Q: The target is the flagellar protein FliT from Aeromonas: MTMAATSLVITDLASQLAANTDLLQHAVNNTDLTEATQLMSERTGILQQIVHISNHLPSPMSADIKGALQQLVEHYLPIEQRLQVQARQQQAEVADQLAKLQRGSKASYAYQRHARN

The starting nanobody, numbered sequentially along its chain, is: QVKLQESGGGLVQPGESLTLSCAVSVRNFSTIALGWYRQAPGKQREMVASINAIGITIYLDSVKGRFTVSRDNTKNTVKLQMNSLKPEDTAIYYCNAYVYYGTRRYDYWGQGTQVTVSS

Co-folded model of the target and the binder:
């Protein structure tokens, strides 16, 4: 991969990540768990491409390109971690509410069966 | 709608400086990638400099150390400071923005501004 081609790929991936981050923050803020899950999956693909390029840079690679990749990771990794935590907390809250409804339903059903005896 | 308008081109002598500016009309300016391209007569358009949403810059090798790209997210502008200009820098300079909507990339271009460096 040439330096010019590598520069264009880095710029493109950074743009994809910026757009994804904006959409993911919006989905999390609106508690849209389906959209947030989809956006996190797409985001993982973008981050994997960044890691792949970082691990397969030619030996005589410009320090500017390595620095650009490092800045990209340093900026977006904490955002990723924060958004994942928020989404998991929202999912756990929904799961807990469903479990409470399921337990209430089982207790009601068991009571009705017992009372008919 | 994305609209781009360049300014600051002109005729200068070798060794002189120019500052190009591009006003960008877009809703989410802080999230888009911006760049400067140039095209000399009979040549293909080439990227000169780019700056992403977090301020990471990339330059054409022949302009490194002479040109500086910057963005102002409060004024929605991107600038190209061109120092130590050479005759080979003569070209039409275009401001570029590109945006992803989902997985689709959209490129937007200004009309261009002429930079002429003559002895």
């Amino acid at each position: 991969m040439t330096m010019a081609a590598t520069s264009l790929v880095i710029t493109d991936l950074a743009s994809q990540l910026a757009a994804n981050t904006d959409l993911l923050q919006h989905a999390v803020n609106n508690t849209d768990l389906t959209e947030a899950t989809q956006l996190m999956s797409e985001r993982t693909g973008i981050l994997q491409q960044i890691v792949h390029i970082s691990n397969h840079l030619p030996s005589p690679m410009s320090a500017d390109i390595k620095g650009a990749l490092q800045q990209l990771v340093e900026h977006y990794l904490p955002i990723e971690q924060r958004l994942q935590v928020q989404a998991r907390q929202q999912q756990a809250e929904v799961a807990d509410q469903l479990a409470k409804l399921q337990r209430g339903s089982k207790a009601s059903y068991a009571y009705q069966r017992h009372a008919r005896n | 709608q994305v609209k781009l308008q360049e300014s600051g081109g002109g005729l200068v002598q070798p060794g002189e400086s120019l500052t190009l500016s591009c006003a960008v009309s877009v809703r989410n300016f802080s999230t888009i990638a911006l760049g400067w391209y140039r095209q000399a007569p009979g040549k293909q358009r080439e990227m000169v400099a780019s700056i992403n949403a977090i301020g990471i810059t990339i330059y054409l090798d022949s302009v490194k150390g002479r040109f500086t790209v910057s963005r102002d997210n409060t004024k929605n502008t991107v600038k190209l400071q061109m120092n130590s200009l050479k005759p080979e820098d003569t070209a039409i300079y275009y401001c570029n923005a590109y945006v992803y909507y989902g997985t689709r990339r959209y490129d937007y271009w200004g009309q261009g501004t002429q930079v002429t460096v003559s002895s």

A: All structures and binding effects here are model predictions, not experimental findings.

Q: Does I56Y+I58K make the association with the target less stable?

A: Yes, it is predicted to be far less stable. In CDR2, I56 lies against target A68, Q71 and L72, and I58 against target S7. The candidate cannot be placed reliably. A bulky ring and a long, charged side chain may fit poorly where compact isoleucines sat.

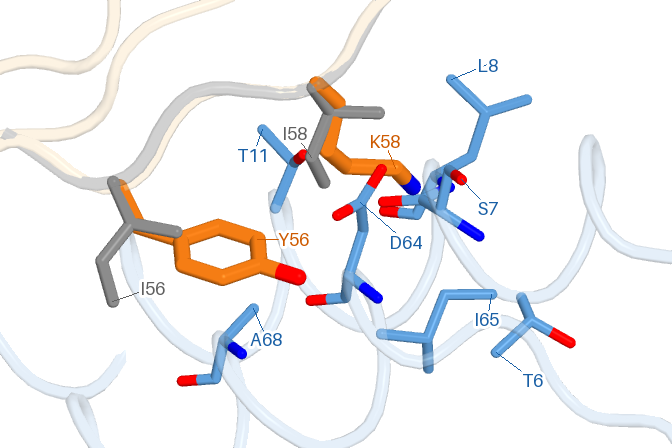
I56Y+I58K overlaid on the earlier pose near target S7, T11 and A68, with old side chains gray, new ones orange and target residues blue. The close-ups each come from a single predicted structure, whose polar contacts are dashed; the description keeps to bonds found in a majority of the models.

Q: What does A33P+Y98R do to complex formation?

A: It is predicted to be strongly disfavoured. A33 in CDR1 grazes target T11 and S15, while Y98 in CDR3 rests on target T11, D12 and S15. No dependable pose remains. Proline could distort the backbone and arginine gives up the aromatic face, but their effects cannot be separated.

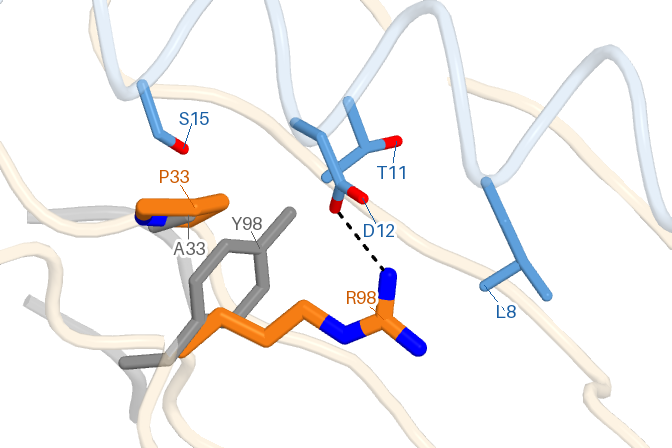
A33P+Y98R near target T11, D12 and S15.

Q: Is the interaction likely to be reinforced by A33L+Y100R?

A: No, it is likely undermined. Y100 in CDR3 hydrogen-bonds to target D12 and leans on target S15 and Q16, whereas the candidate's placement is uncertain. Arginine might pair with an aspartate, but it may not replace the ring's fit, or leucine may crowd the space around binder position 33.

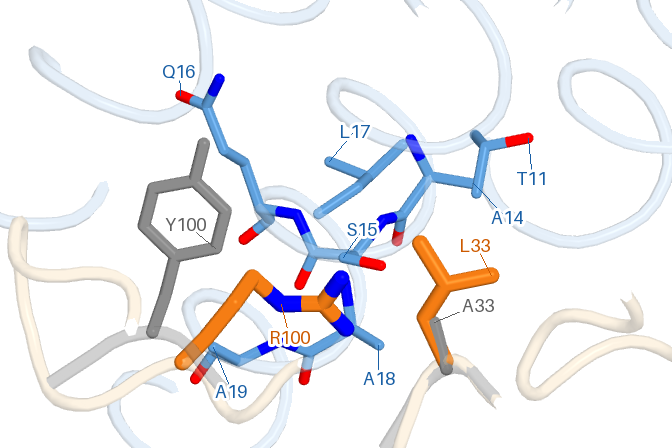
A33L+Y100R overlaid on the earlier pose near target T11, S15 and Q16.

Q: Weaker or stronger with Y98S+Y100H?

A: Neither, by prediction. S98 loses tyrosine's contacts with target T11, D12 and S15. H100, however, keeps the hydrogen bond to target D12 and still meets target S15 and Q16. This suggests that another polar ring can serve at 100 and that the ring at 98 is dispensable in this pairing. The working design stays the same.

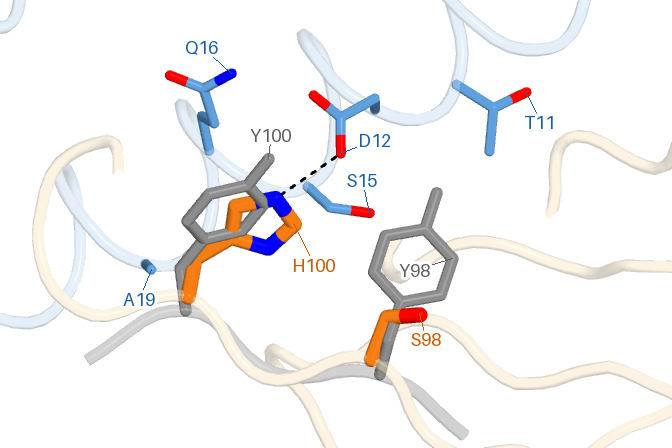
Y98S+Y100H near target D12, S15 and Q16.

Q: After I54V+I56W, does the binder attach better?

A: No, it is expected to attach less well. I54 in CDR2 nestles against target L72, H75 and Y76, beside the patch that I56 covers. The candidate has no trustworthy pose. Valine may underfill its site, or tryptophan may overfill the neighbouring one.

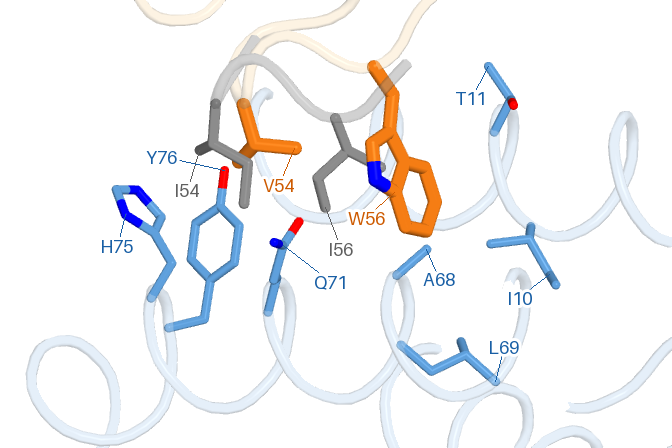
I54V+I56W near target A68, Q71, H75 and Y76.

Q: Y100K+R105H: keep or toss?

A: Toss; predicted binding is far worse. Both original CDR3 residues engage target D12, Y100 by a hydrogen bond and R105 by a salt bridge. The model cannot settle on a complex, perhaps because the ring at 100 and the dependable positive charge at 105 disappear together.

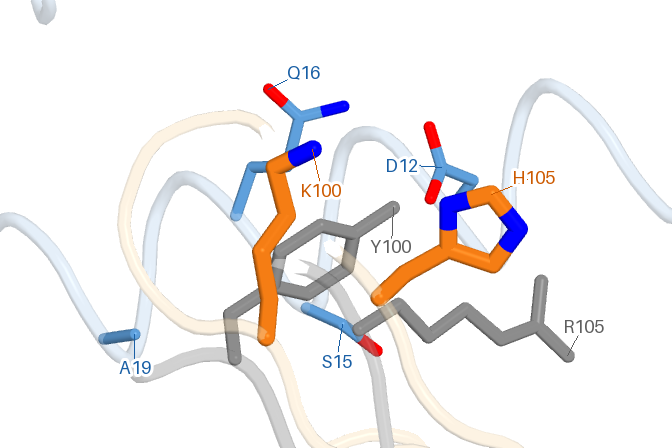
Y100K+R105H near target D12, S15 and Q16.

Q: Does G102H+R105K make the association less stable?

A: No, it becomes far more stable in the prediction. G102 has no lasting contact, but H102 hydrogen-bonds to target E35, Q38 and E42 and lies against target L39. Its CDR3 neighbours join in, Y101 meeting target L23 and T103 meeting target E42. K105 only brushes target D12, where arginine made a salt bridge. Histidine, a hydrogen-bond donor suited to this acidic patch, is the likelier source of the gain, though it is not tested alone. Both mutations enter the working design.

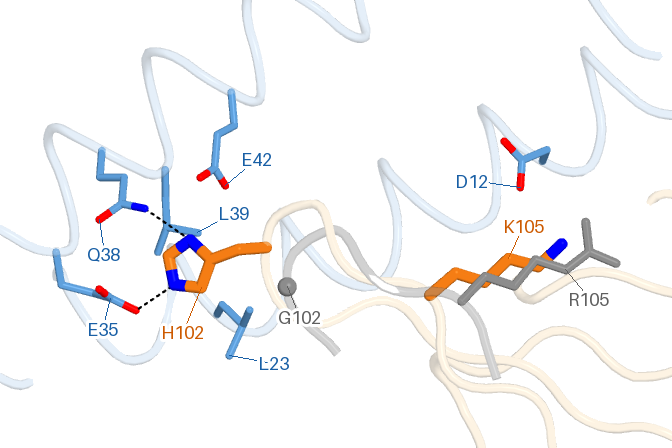
G102H+R105K near target D12, E35, Q38 and E42.

Q: What is the outlook for complex formation with A53L+Y100D?

A: It is predicted to be heavily disfavoured. A53 in CDR2 only skims target A18, and Y100 bonds to target D12. No reliable arrangement emerges. Aspartate would put a negative charge beside that acidic target residue, and leucine may be too large at 53.

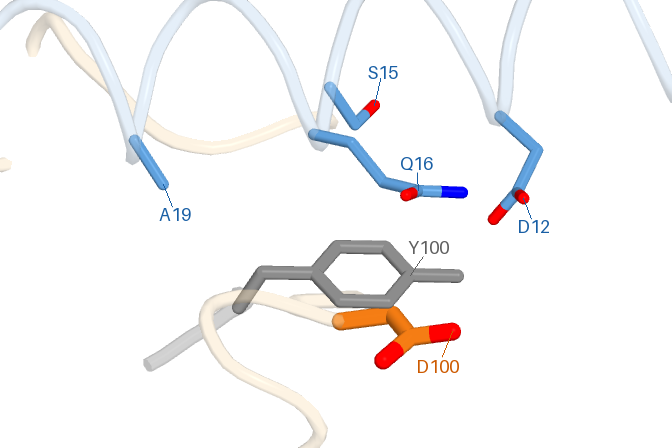
Y100D overlaid on the earlier pose near target D12, S15 and Q16.

Q: Is N28H+I58Q likely to reinforce the interaction?

A: No, it is likely left as is. In CDR1, H28 hydrogen-bonds to target D22, which N28 hardly reaches. Q58 adds hydrogen bonds to target S7, including its backbone, and to target T11. Binder N52 and I54 pick up contacts with target T11 and Q71 respectively, but framework K64 loses its salt bridge to target D64. The gains may be offset by that loss and by the cost of stripping water from polar groups. Neither mutation is carried forward.

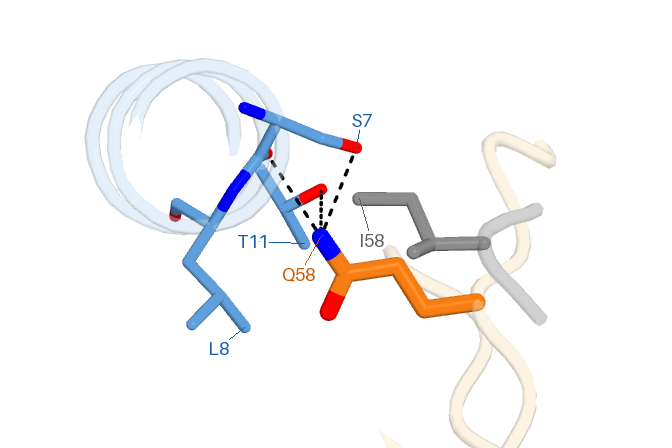
I58Q near target S7, L8 and T11.

Q: Weaker or stronger with T31I+T103L?

A: Stronger, as modelled. In CDR1, I31 retains threonine's contact with target D22 and adds target A18. In CDR3, L103 stays against target E42 and extends to target I46. Each larger, nonpolar side chain reaches a hydrophobic neighbour, which plausibly explains the gain. Both join the working design.

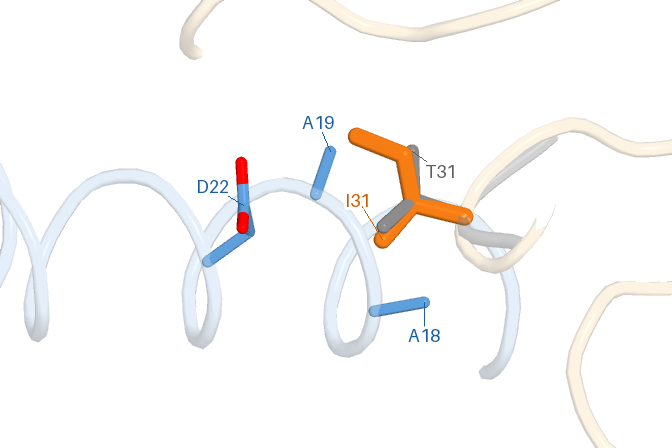
T31I near target A18, A19 and D22.

Q: Does the binder attach better after I58W+K105T?

A: No, it is predicted to attach far less well. In the working design, I58 fits against target S7, L8 and T11, and K105 lies at the edge of target D12. The candidate's position is unresolved. Tryptophan may be too bulky against that helix, while threonine removes a charge that complements the aspartate.

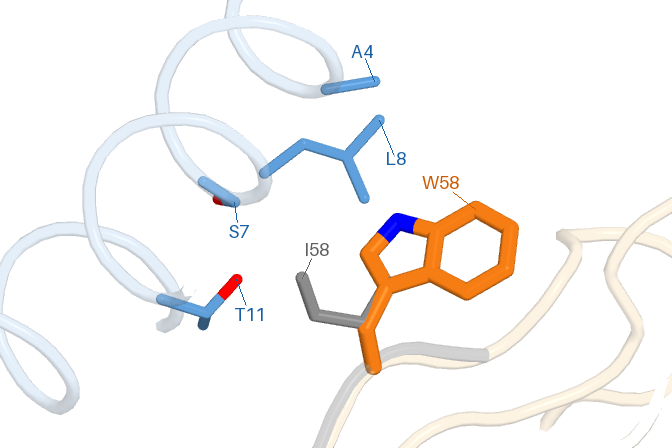
I58W overlaid on the earlier pose near target S7, L8 and T11.

Q: Keep or toss I56S+H102I?

A: Toss; computed binding worsens sharply. I56 covers target T11, A68 and Q71, and H102 hydrogen-bonds to target E35 and E42. No convincing pose is found. Serine offers little nonpolar surface and isoleucine's side chain cannot bond to glutamates, so either could be responsible.

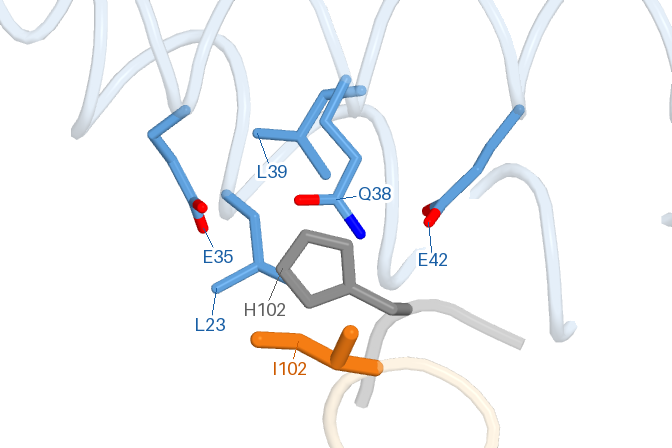
H102I overlaid on the earlier pose near target E35, Q38 and E42.

Q: Does I54L+K105L destabilise the association?

A: Yes, greatly, according to the prediction. I54 sits among target A14, Q71, L72, H75 and Y76, and K105 is near target D12. The candidate cannot be docked with confidence. Leucine matches isoleucine's size but branches differently, which may matter at 54, and it removes the positive charge at 105.

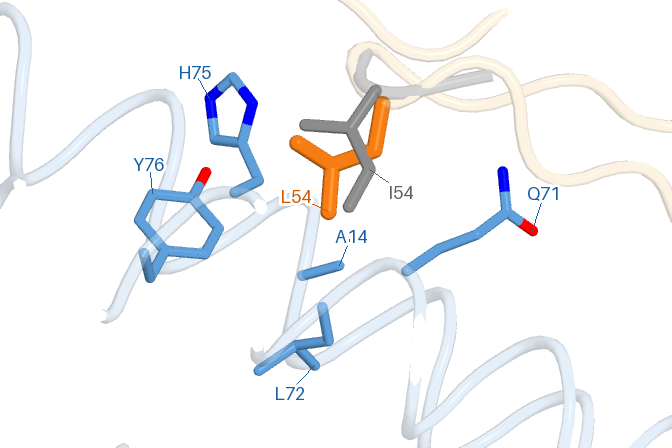
I54L overlaid on the earlier pose near target L72, H75 and Y76.

Q: How does I58K+Y101P affect complex formation?

A: It is expected to be strongly disfavoured. I58 contacts target S7, L8 and T11, and Y101 rests on target L23. The binding mode becomes uncertain. Lysine at 58 now appears in a second poor candidate, again with a partner: proline removes the ring at 101 and could bend the loop that presents H102.

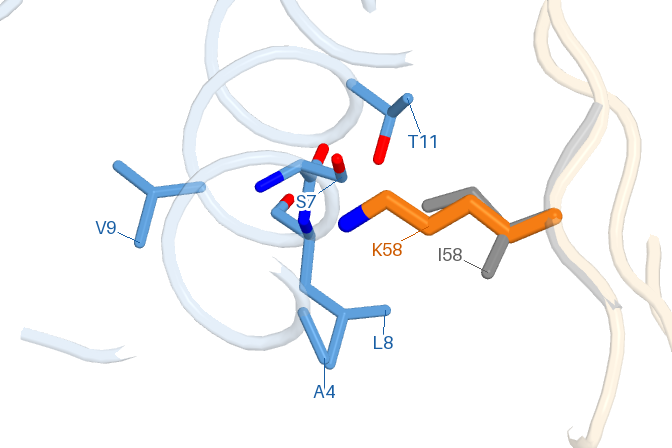
I58K overlaid on the earlier pose near target S7, L8 and T11.

Q: Is the interaction likely to be reinforced by L103S+K105Q?

A: No, it is likely weakened. S103 gives up leucine's contact with target I46 and scarcely reaches target E42. Q105 stays marginally near target D12, as lysine does, but has no charge. Binder Y98 also loses a hydrogen bond to target S15. Reduced nonpolar contact at 103 is one plausible cause.

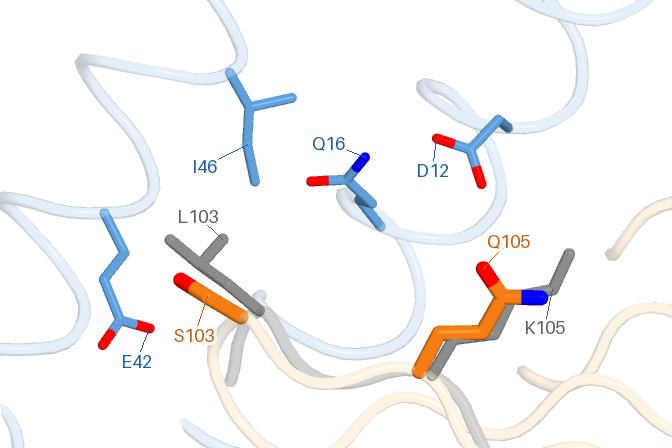
L103S+K105Q near target D12, E42 and I46.

Q: Weaker or stronger with I58T+L103F?

A: Weaker, in the model. T58 keeps isoleucine's contact with target L8 but loses target S7 and T11. F103 meets target E42 and I46 just as leucine does. The visible loss is at 58, although a poorer fit of the ring at 103 cannot be excluded.

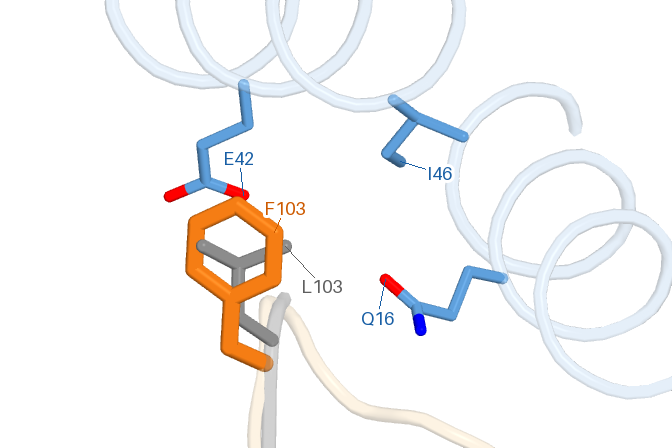
L103F near target Q16, E42 and I46.

Q: After I32V+N52V, does the binder attach better than before?

A: Yes, it is predicted to attach better. Neither isoleucine nor valine at CDR1 position 32 makes a lasting target contact. In CDR2, N52 hydrogen-bonds to the backbone of target T11, whereas V52 simply rests against that residue. A small nonpolar group may suit this spot, or V32 may help indirectly; the contacts do not settle it. Both enter the working design.

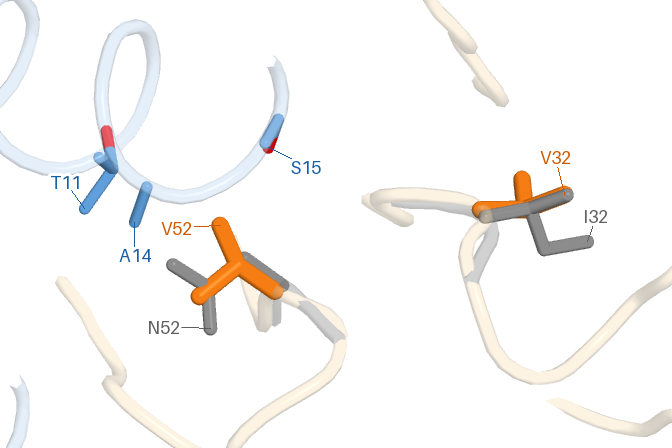
I32V+N52V near target T11, A14 and S15.

Q: Which design is best overall?

A: The one carrying T31I+I32V+N52V+G102H+T103L+R105K. It has a confidently modelled interface and is predicted to bind far better than the start: QVKLQESGGGLVQPGESLTLSCAVSVRNFSIVALGWYRQAPGKQREMVASIVAIGITIYLDSVKGRFTVSRDNTKNTVKLQMNSLKPEDTAIYYCNAYVYYHLRKYDYWGQGTQVTVSS

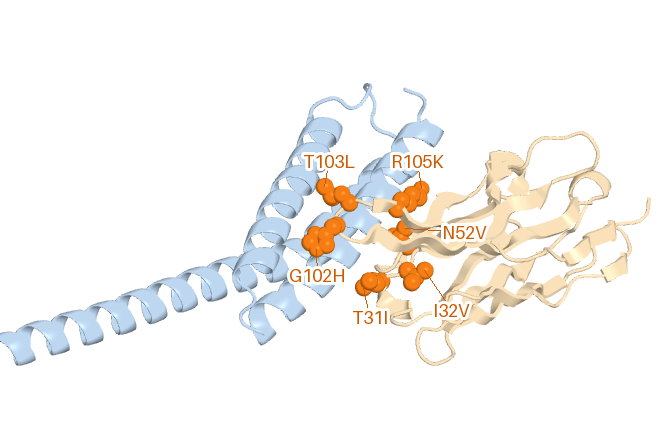
The whole final complex, with the target pale blue, the binder pale orange and side chains that differ from the start as orange spheres.

Q: What does this target want from a binder?

A: In CDR3, the predictions favour histidine at 102 against target E35, Q38 and E42, flanked by Y101 on target L23 and L103 on target I46. They favour a hydrogen-bonding ring at 100, tyrosine or histidine, facing target D12. A positive residue at 105 appears to suit the same aspartate, and K105 forms a salt bridge with it in the final model.

Elsewhere they favour compact, branched, nonpolar side chains: I31 by target A18 and A19, V52 by target T11, I54 by target L72, H75 and Y76, I56 by target A68 and Q71, and I58 by target S7, L8 and T11. Glutamine also appears tolerated at 58. Binder N28 and K64 add polar links to target D22 and D64 respectively.

The predictions weigh against large aromatics at 56 or 58, lysine at 58, replacing I54, charged residues at 100, losing the charge at 105, and proline at 33 or 101. Every candidate pairs mutations, so these preferences for single positions remain inferences.